Changes to a minibinder against an HPr domain-containing protein

Target, an HPr domain-containing protein from Eubacteriales: MTFYVKLNEINDVYKLVETLLAFNGEVDMTSGRYTVDGRSILGIFSLDLRKPVKVTLHKGQGEDADKGMDALMEKLKPFLCDPE

Starting binder, 83 residues: SIRALKKALEFLQQVNPSIKILQVIIDDIKSFLKDNPEIFSKEIRDSSIKELESIAVYLEIHGNSKKVRKDLIEILKNLIENA

Co-folded model of the target and the binder:
Amino acid sequence: MTFYVKLNEINDVYKLVETLLAFNGEVDMTSGRYTVDGRSILGIFSLDLRKPVKVTLHKGQGEDADKGMDALMEKLKPFLCDPE
Amino acid sequence: SIRALKKALEFLQQVNPSIKILQVIIDDIKSFLKDNPEIFSKEIRDSSIKELESIAVYLEIHGNSKKVRKDLIEILKNLIENA
């Protein structure tokens, strides 16, 4: 699952990471050629945040892999943007 | 890069993070020091990692997010000053 976010303020990074900590799986964030762990605060701060950041979710294993995805995506709505 | 450390300092000065986010930040700073040995002397890296490990244990035992936030701010200021 892939989408783009725009992180305009430092508090956006806090809210995004706090939301993504609940995700069951791996999170990658990509800007240009650089990919970081989307749950790493310093990792995100090393990216070029002037541009939209590509977020890739890799669902985990088990019967609960899809649990809470609707609630997660609802919390992400304020950050969603179009590709460049 | 040092810009990431400066952003983390700004973040901690503006936000009162949850215990979980403070744990993420502690781990991130430790990894940054290990991944960038050319920026800081071995003495600074080793002492900062040891201090961060002590703070992580303190946070786990006591859950005092205010004290940990203050301690992390001081660690980041020292690292940026000595970069």
């Amino acid at each position: 699952m892939t989408f783009y976010v725009k992180l305009n303020e430092i508090n956006d990074v806090y809210k995004l990471v706090e939301t993504l900590l609940a995700f069951n799986g791996e999170v990658d964030m990509t800007s240009g050629r650089y990919t970081v762990d989307g749950r790493s605060i310093l990792g995100i701060f090393s990216l070029d945040l002037r541009k939209p950041v590509k977020v890739t979710l890799h669902k985990g294993q088990g019967e609960d892999a899809d649990k809470g995805m609707d609630a997660l995506m609802e919390k992400l709505k304020p950050f969603l943007c179009d590709p460049e | 890069s040092i810009r990431a450390l400066k952003k983390a300092l700004e973040f901690l000065q503006q936000v009162n993070p949850s215990i979980k986010i403070l744990q993420v930040i502690i781990d991130d700073i430790k990894s940054f020091l290990k991944d960038n040995p050319e920026i800081f002397s071995k003495e600074i890296r080793d002492s900062s990692i040891k201090e961060l490990e002590s703070i992580a244990v303190y946070l786990e035992i006591h859950g005092n997010s205010k004290k940990v936030r203050k301690d992390l701010i001081e660690i980041l200021k020292n690292l940026i000053e000595n970069a």

The site on the target comprises the helical residues I10, N11, Y14, V17, E18, L21, I41, L42, F45 and S46, with R39, S40 and L47 in loops. It is largely hydrophobic, with scattered polar groups. All structures and binding outcomes here are computed, and none has experimental backing.

In the starting binder's first helix, A4 lies against target F45 and S46, L5 against target L42, K7 against target F45, and E10 against target I10, while F11 spans target I10, Y14 and F45. In the following loop, V15 meets target Y14 and S18 hydrogen bonds to target E18. In the second helix, I21 covers target Y14, V17 and E18, and I25 meets target I41. Binder D28 hydrogen bonds to target S40 and the backbone of target I41 and L42. Every change below is made in the binder, on the best design so far.

In the Q14->N + F32->L candidate, the binder's predicted hold on the target is weaker. Shortening binder Q14, in the first helix, removes its faint contact with target I10, while position 32 in the second helix only grazes target L42 with either side chain. Packing on target L42 shifts from binder L5 to A8, but these small movements do not clearly explain the loss.

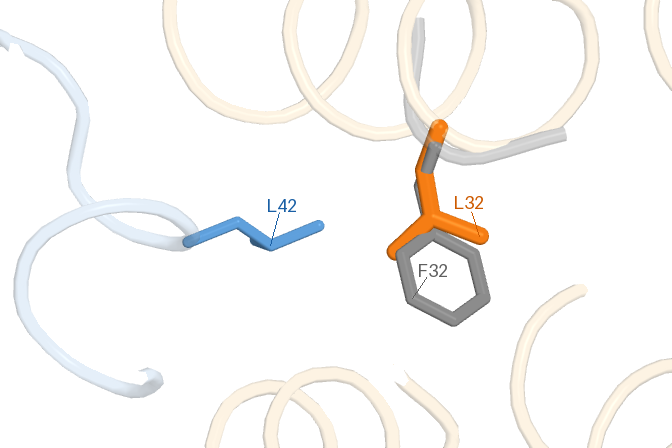
F32->L beside target L42, with the old side chain in gray, the new one in orange and the target in blue. Dashes in these pictures mark polar contacts in a single prediction; the description keeps to bonds found in a majority of the models.

For K7->M + P17->L, predicted affinity is flagged as down. Methionine keeps the lysine's contact with target F45, and leucine in the loop settles against target Y14, which proline only brushes. Binder F11 also reaches target I41. Contacts are added, so they offer no evident reason for the decline.

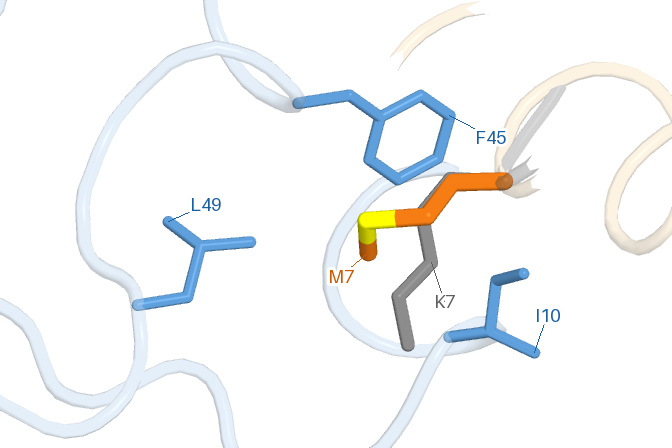
K7->M with target I10, F45 and L49.

The consequence of S18->T + D28->E for modelled complex formation is a large loss. Threonine gives up the hydrogen bond to target E18. Glutamate still bonds to the backbone of target I41 and L42 but loses the bond to target S40. Its extra methylene may spoil a close polar fit, although the two changes cannot be judged separately.

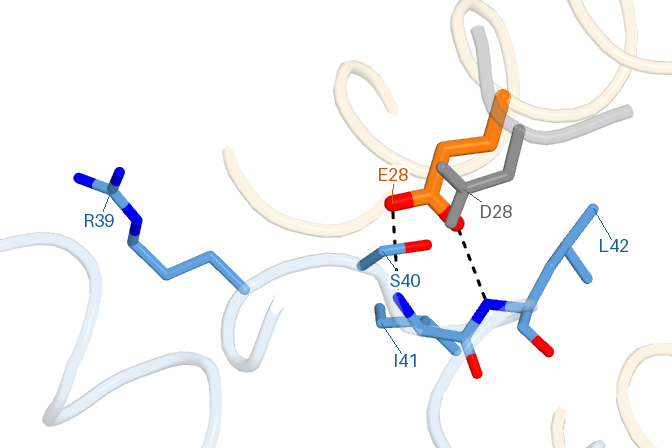
D28->E with target R39, S40, I41 and L42.

Against the best design so far, E10->D + V15->F loses heavily on predicted affinity. Aspartate stays on target I10, but phenylalanine lies against target N11 in place of the valine's partner, target Y14. Binder F11 also comes off target F45. The ring may be too bulky for this loop position.

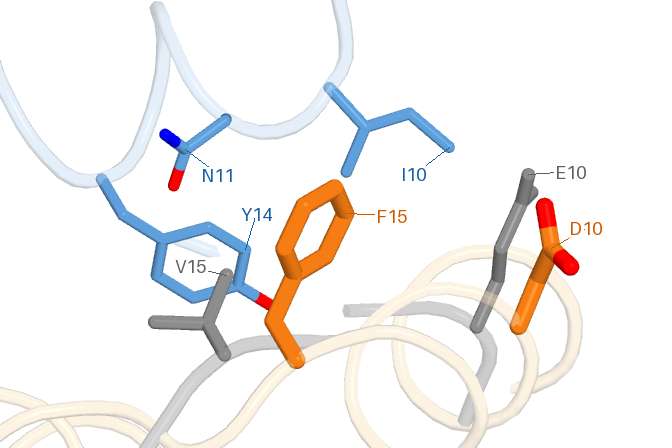
V15->F and E10->D with target I10, N11 and Y14.

The N16->W + S18->F candidate is expected to bind less tightly than the best design so far. Tryptophan, for all its size, only skims target Y14, as asparagine does. Phenylalanine replaces the hydrogen bond to target E18 with simple packing, plausibly a poor trade beside a carboxylate. Binder K20 gains target L21, while binder I21 loses target V17.

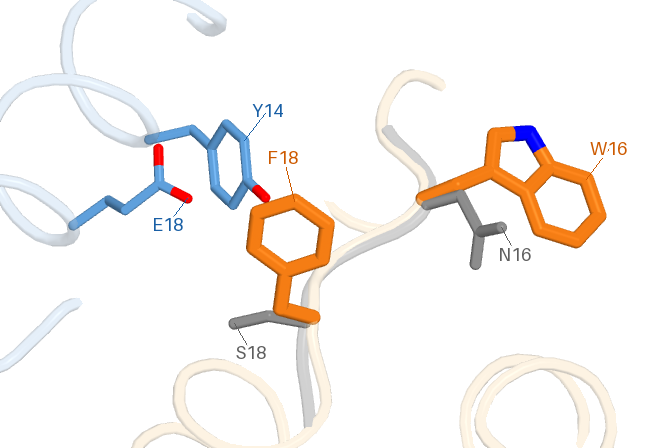
S18->F and N16->W with target Y14 and E18.

With E10->W + P17->A, the binder's computed hold is about the same. Tryptophan rests on target I10 as glutamate does, and alanine remains as marginal to target Y14 as proline. Binder Q14 and V15 gain packing on target I10 and binder A8 on target L42, while binder A4 leaves target F45. The starting design is kept.

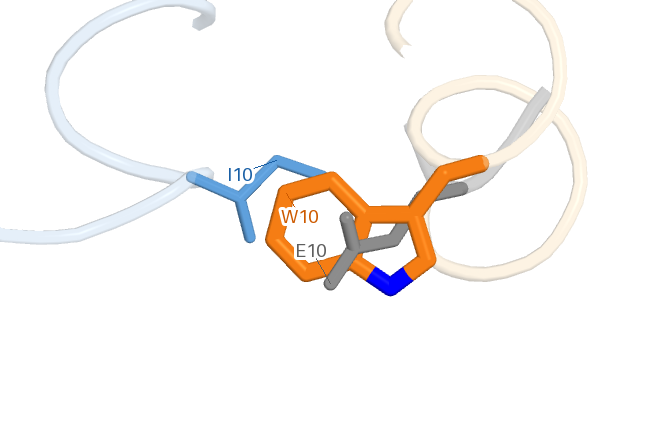
E10->W beside target I10.

For A8->S + E10->L + D28->E, predicted affinity is sharply down. No reliable bound arrangement emerges, so new contacts cannot be read. Serine puts a hydroxyl near hydrophobic target L42 and F45, and glutamate again lengthens the side chain that bonds to target S40. Either could contribute, as could the leucine.

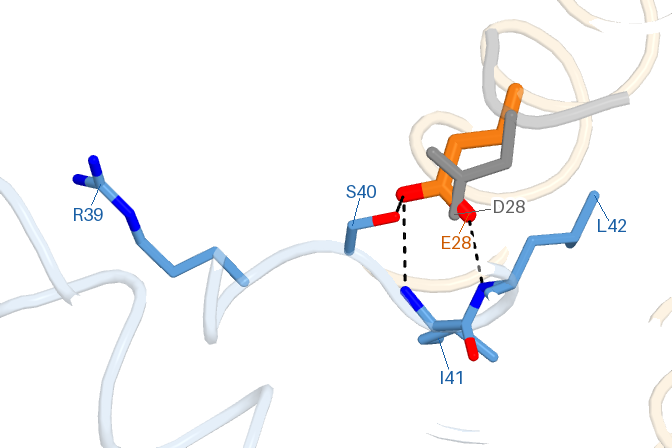
D28->E near target R39, S40, I41 and L42.

F11->D + I21->E brings a large loss in predicted complex formation, and the binder's placement becomes uncertain. The original side chains together cover target I10, Y14, V17, E18 and F45. Carboxylates are probably costly to bury on this mostly nonpolar surface, and one at binder position 21 may also repel target E18.

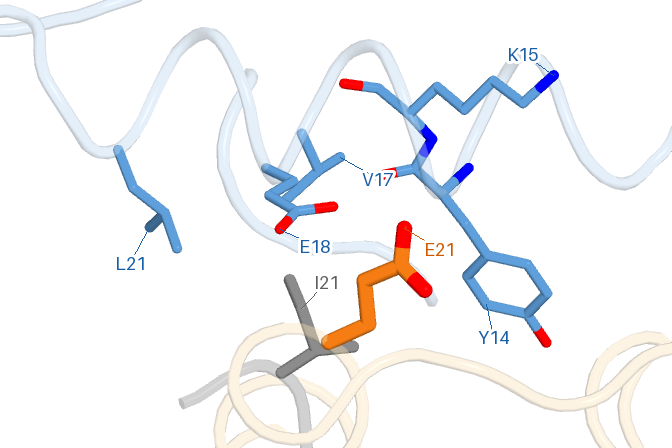
I21->E with target Y14, K15, V17, E18 and L21.

Against the best design so far, R3->N + A8->K + I21->V loses by a wide margin on computed affinity, with no dependable model of the complex. Binder R3 is peripheral to begin with. Likelier causes are the long, charged lysine near target L42 and F45, or valine's shorter reach toward target Y14 and V17.

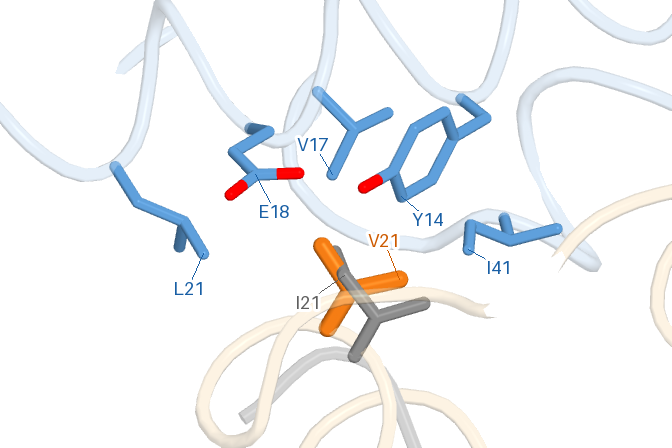
I21->V with target Y14, V17, E18, L21 and I41.

The A4->P + Q14->E + V15->N candidate is predicted to bind less tightly than the best design so far. Proline keeps target F45 and trades target S46 for L42, while glutamate finds no lasting partner. Asparagine hydrogen bonds to target N11 but gives up the valine's packing on target Y14. Binder L5, F11 and I21 each lose a hydrophobic contact, which may outweigh the new bond and added packing on target I41.

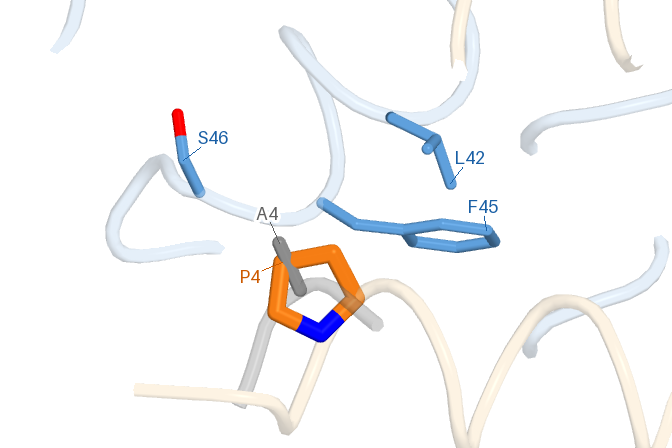
A4->P with target L42, F45 and S46.

In the F11->L + S18->P candidate, the binder's predicted hold is stronger. Leucine keeps target I10 and Y14 and releases target F45, which binder A8 now meets. Proline exchanges the hydrogen bond to target E18 for packing on target Y14, and binder I21 and V24 close onto target I41. Proline may steady the loop while offering the tyrosine a nonpolar face, though neither change is tested alone. Both are carried forward.

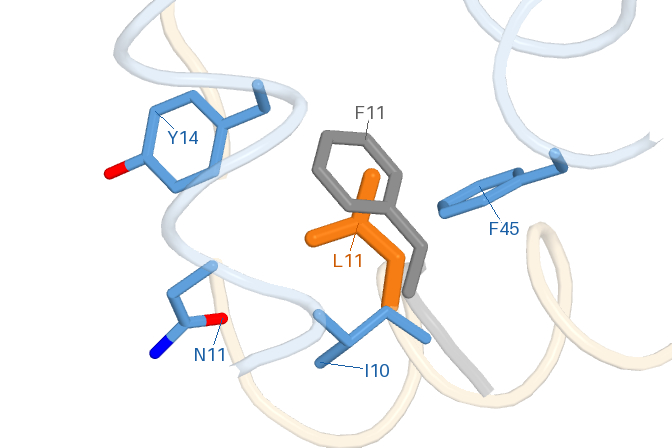
F11->L with target I10, N11, Y14 and F45.

For A8->S + F32->P, predicted affinity falls far below that of the new best design, and no trustworthy complex is obtained. Serine adds polarity where binder A8 rests on target F45. Binder F32 hardly reaches target L42, so any harm from proline probably comes through disrupting the second helix or the binder's own packing.

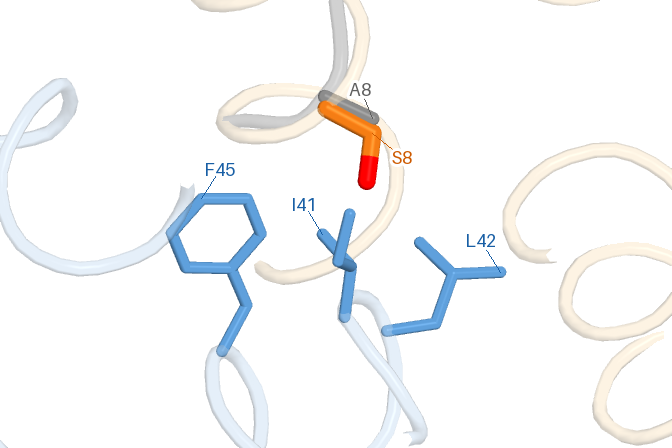
A8->S with target I41, L42 and F45.

The effect of A8->F + V15->T + V24->N on modelled complex formation is a large loss, leaving the bound position unresolved. Phenylalanine may crowd target F45. Threonine and asparagine bring polar groups to places where valines cover target Y14 and target L21 and I41, respectively. Any of these could be responsible.

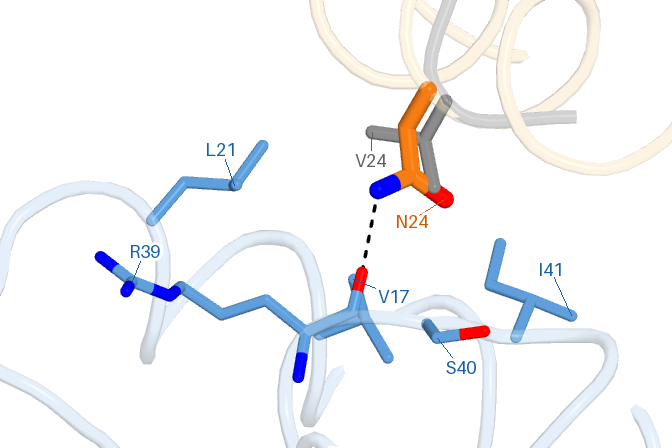
V24->N with target V17, L21 and I41 among its neighbours.

Against the best design so far, A4->P + E10->K + V15->N wins on predicted affinity. Proline sits on target F45 and S46, near the start of the binder's first helix, where its ring is usually tolerated. Lysine keeps the contact with target I10. Asparagine hydrogen bonds to target N11 and this time retains target Y14, which binder P17 also meets, although binder L5 and A8 lose packing. The earlier loss with A4->P and V15->N suggests that their value depends on the surrounding sequence. All three changes are carried forward.

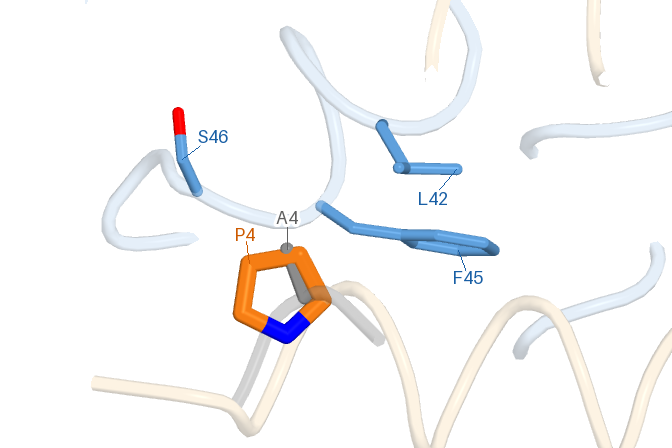
A4->P beside target L42, F45 and S46.

The P17->L + K20->S candidate is expected to bind more tightly than the best design so far. Leucine takes over the proline's packing on target Y14, serine in the second helix only skirts target E18 and L21, and binder L11 gains target N11. P17->L also appears in an earlier loss, so the gain may reflect the remodelled loop, the serine or the absence of K7->M. Both changes are kept.

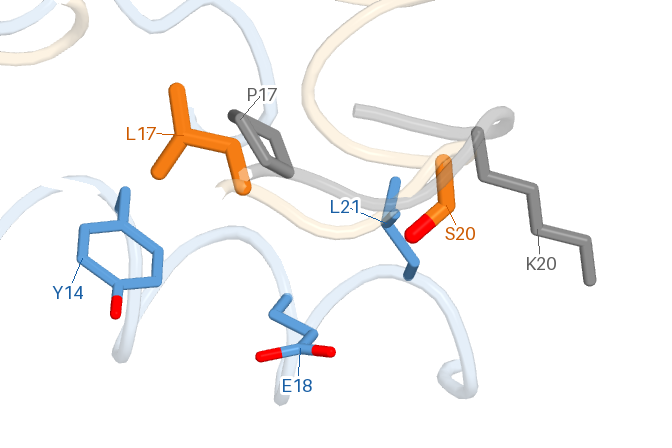
P17->L and K20->S with target Y14, E18 and L21.

With L11->W + L17->I, the binder's computed hold is much weaker. Tryptophan reaches target I41 and hydrogen bonds to target N11, and binder K7 bonds to the backbone of target F45. However, isoleucine loses target Y14, binder K7 and K10 leave target I10, and binder P4 leaves target F45. The large indole may displace the first helix, while isoleucine's branching may suit the loop poorly.

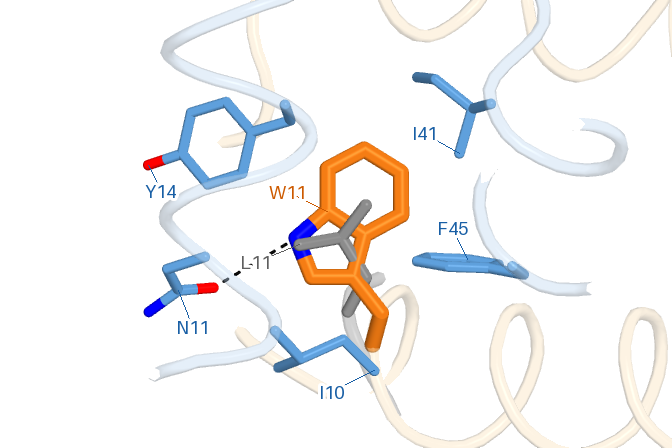
L11->W with target I10, N11, Y14, I41 and F45.

For R3->K + V24->E, predicted affinity is flagged as down. Lysine loses the arginine's glancing contacts with target F45, S46 and L47. Glutamate keeps target L21 but not target I41, suggesting that a charged side chain bridges these hydrophobic residues less well than valine.

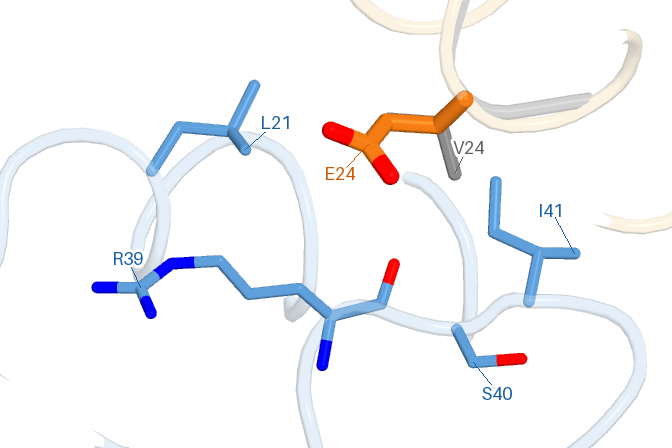
V24->E with target L21, R39, S40 and I41.

I21->M + I29->F produces a large loss in predicted complex formation. Methionine keeps target Y14, V17 and E18 but swaps target I41 for L21. Binder V24 also loses target I41, and binder L11 loses target N11. Phenylalanine in the second helix and binder L5 both gain target L42, perhaps too little to offset the thinner coverage of target I41.

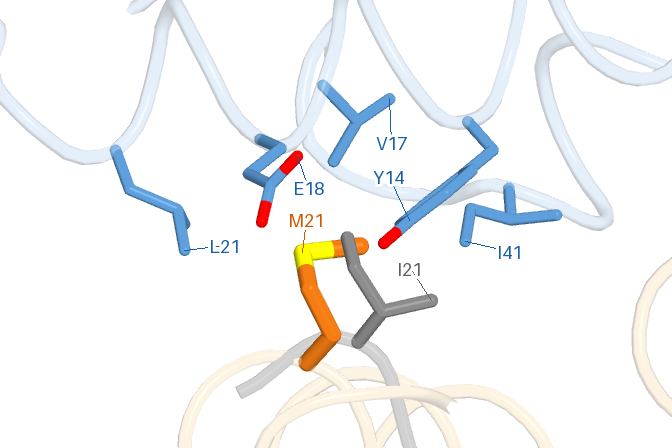
I21->M with target Y14, V17, E18, L21 and I41.

The best design overall carries A4->P + E10->K + F11->L + V15->N + P17->L + S18->P + K20->S. It is predicted to bind far better than the start, and its interface is modelled with confidence.

Final binder: SIRPLKKALKLLQQNNLPISILQVIIDDIKSFLKDNPEIFSKEIRDSSIKELESIAVYLEIHGNSKKVRKDLIEILKNLIENA

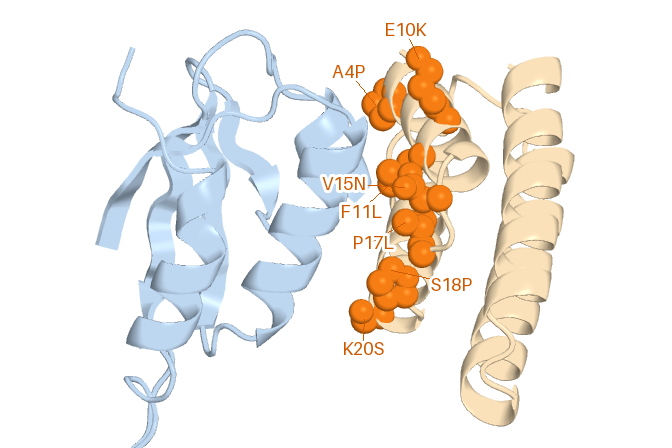
The final complex, with the target in pale blue, the binder in pale orange and side chains that differ from the start as orange spheres.

Against this target, the predictions favor moderately sized aliphatic side chains at the centre of the interface, though grouped changes make each preference an inference. Binder L11 covers target I10, N11 and Y14, and binder I21 covers target Y14, V17, E18 and I41. Binder V24 and I25 add to the packing around target I41. At the edges, binder P4 lies on target L42, F45 and S46, and binder K7 and K10 on target I10, with position 10 appearing fairly tolerant.

The favored polar contacts come from short side chains: binder D28 for target S40 and the backbone of target I41 and L42, and binder N15 for target N11. In the loop, that asparagine and binder L17, which rests on target Y14, are favored in designs that already carry binder L11 and P18.

The predictions disfavor candidates with acidic or polar residues at binder positions 11, 21 and 24, tryptophan at 11, methionine or valine at 21, or glutamate at 28. The same holds for anything tried in place of alanine at 8, phenylalanine at 15 or 18, and proline at 32. They generally favor keeping the close fit over target I10, Y14 and I41 above adding bulk to reach further contacts.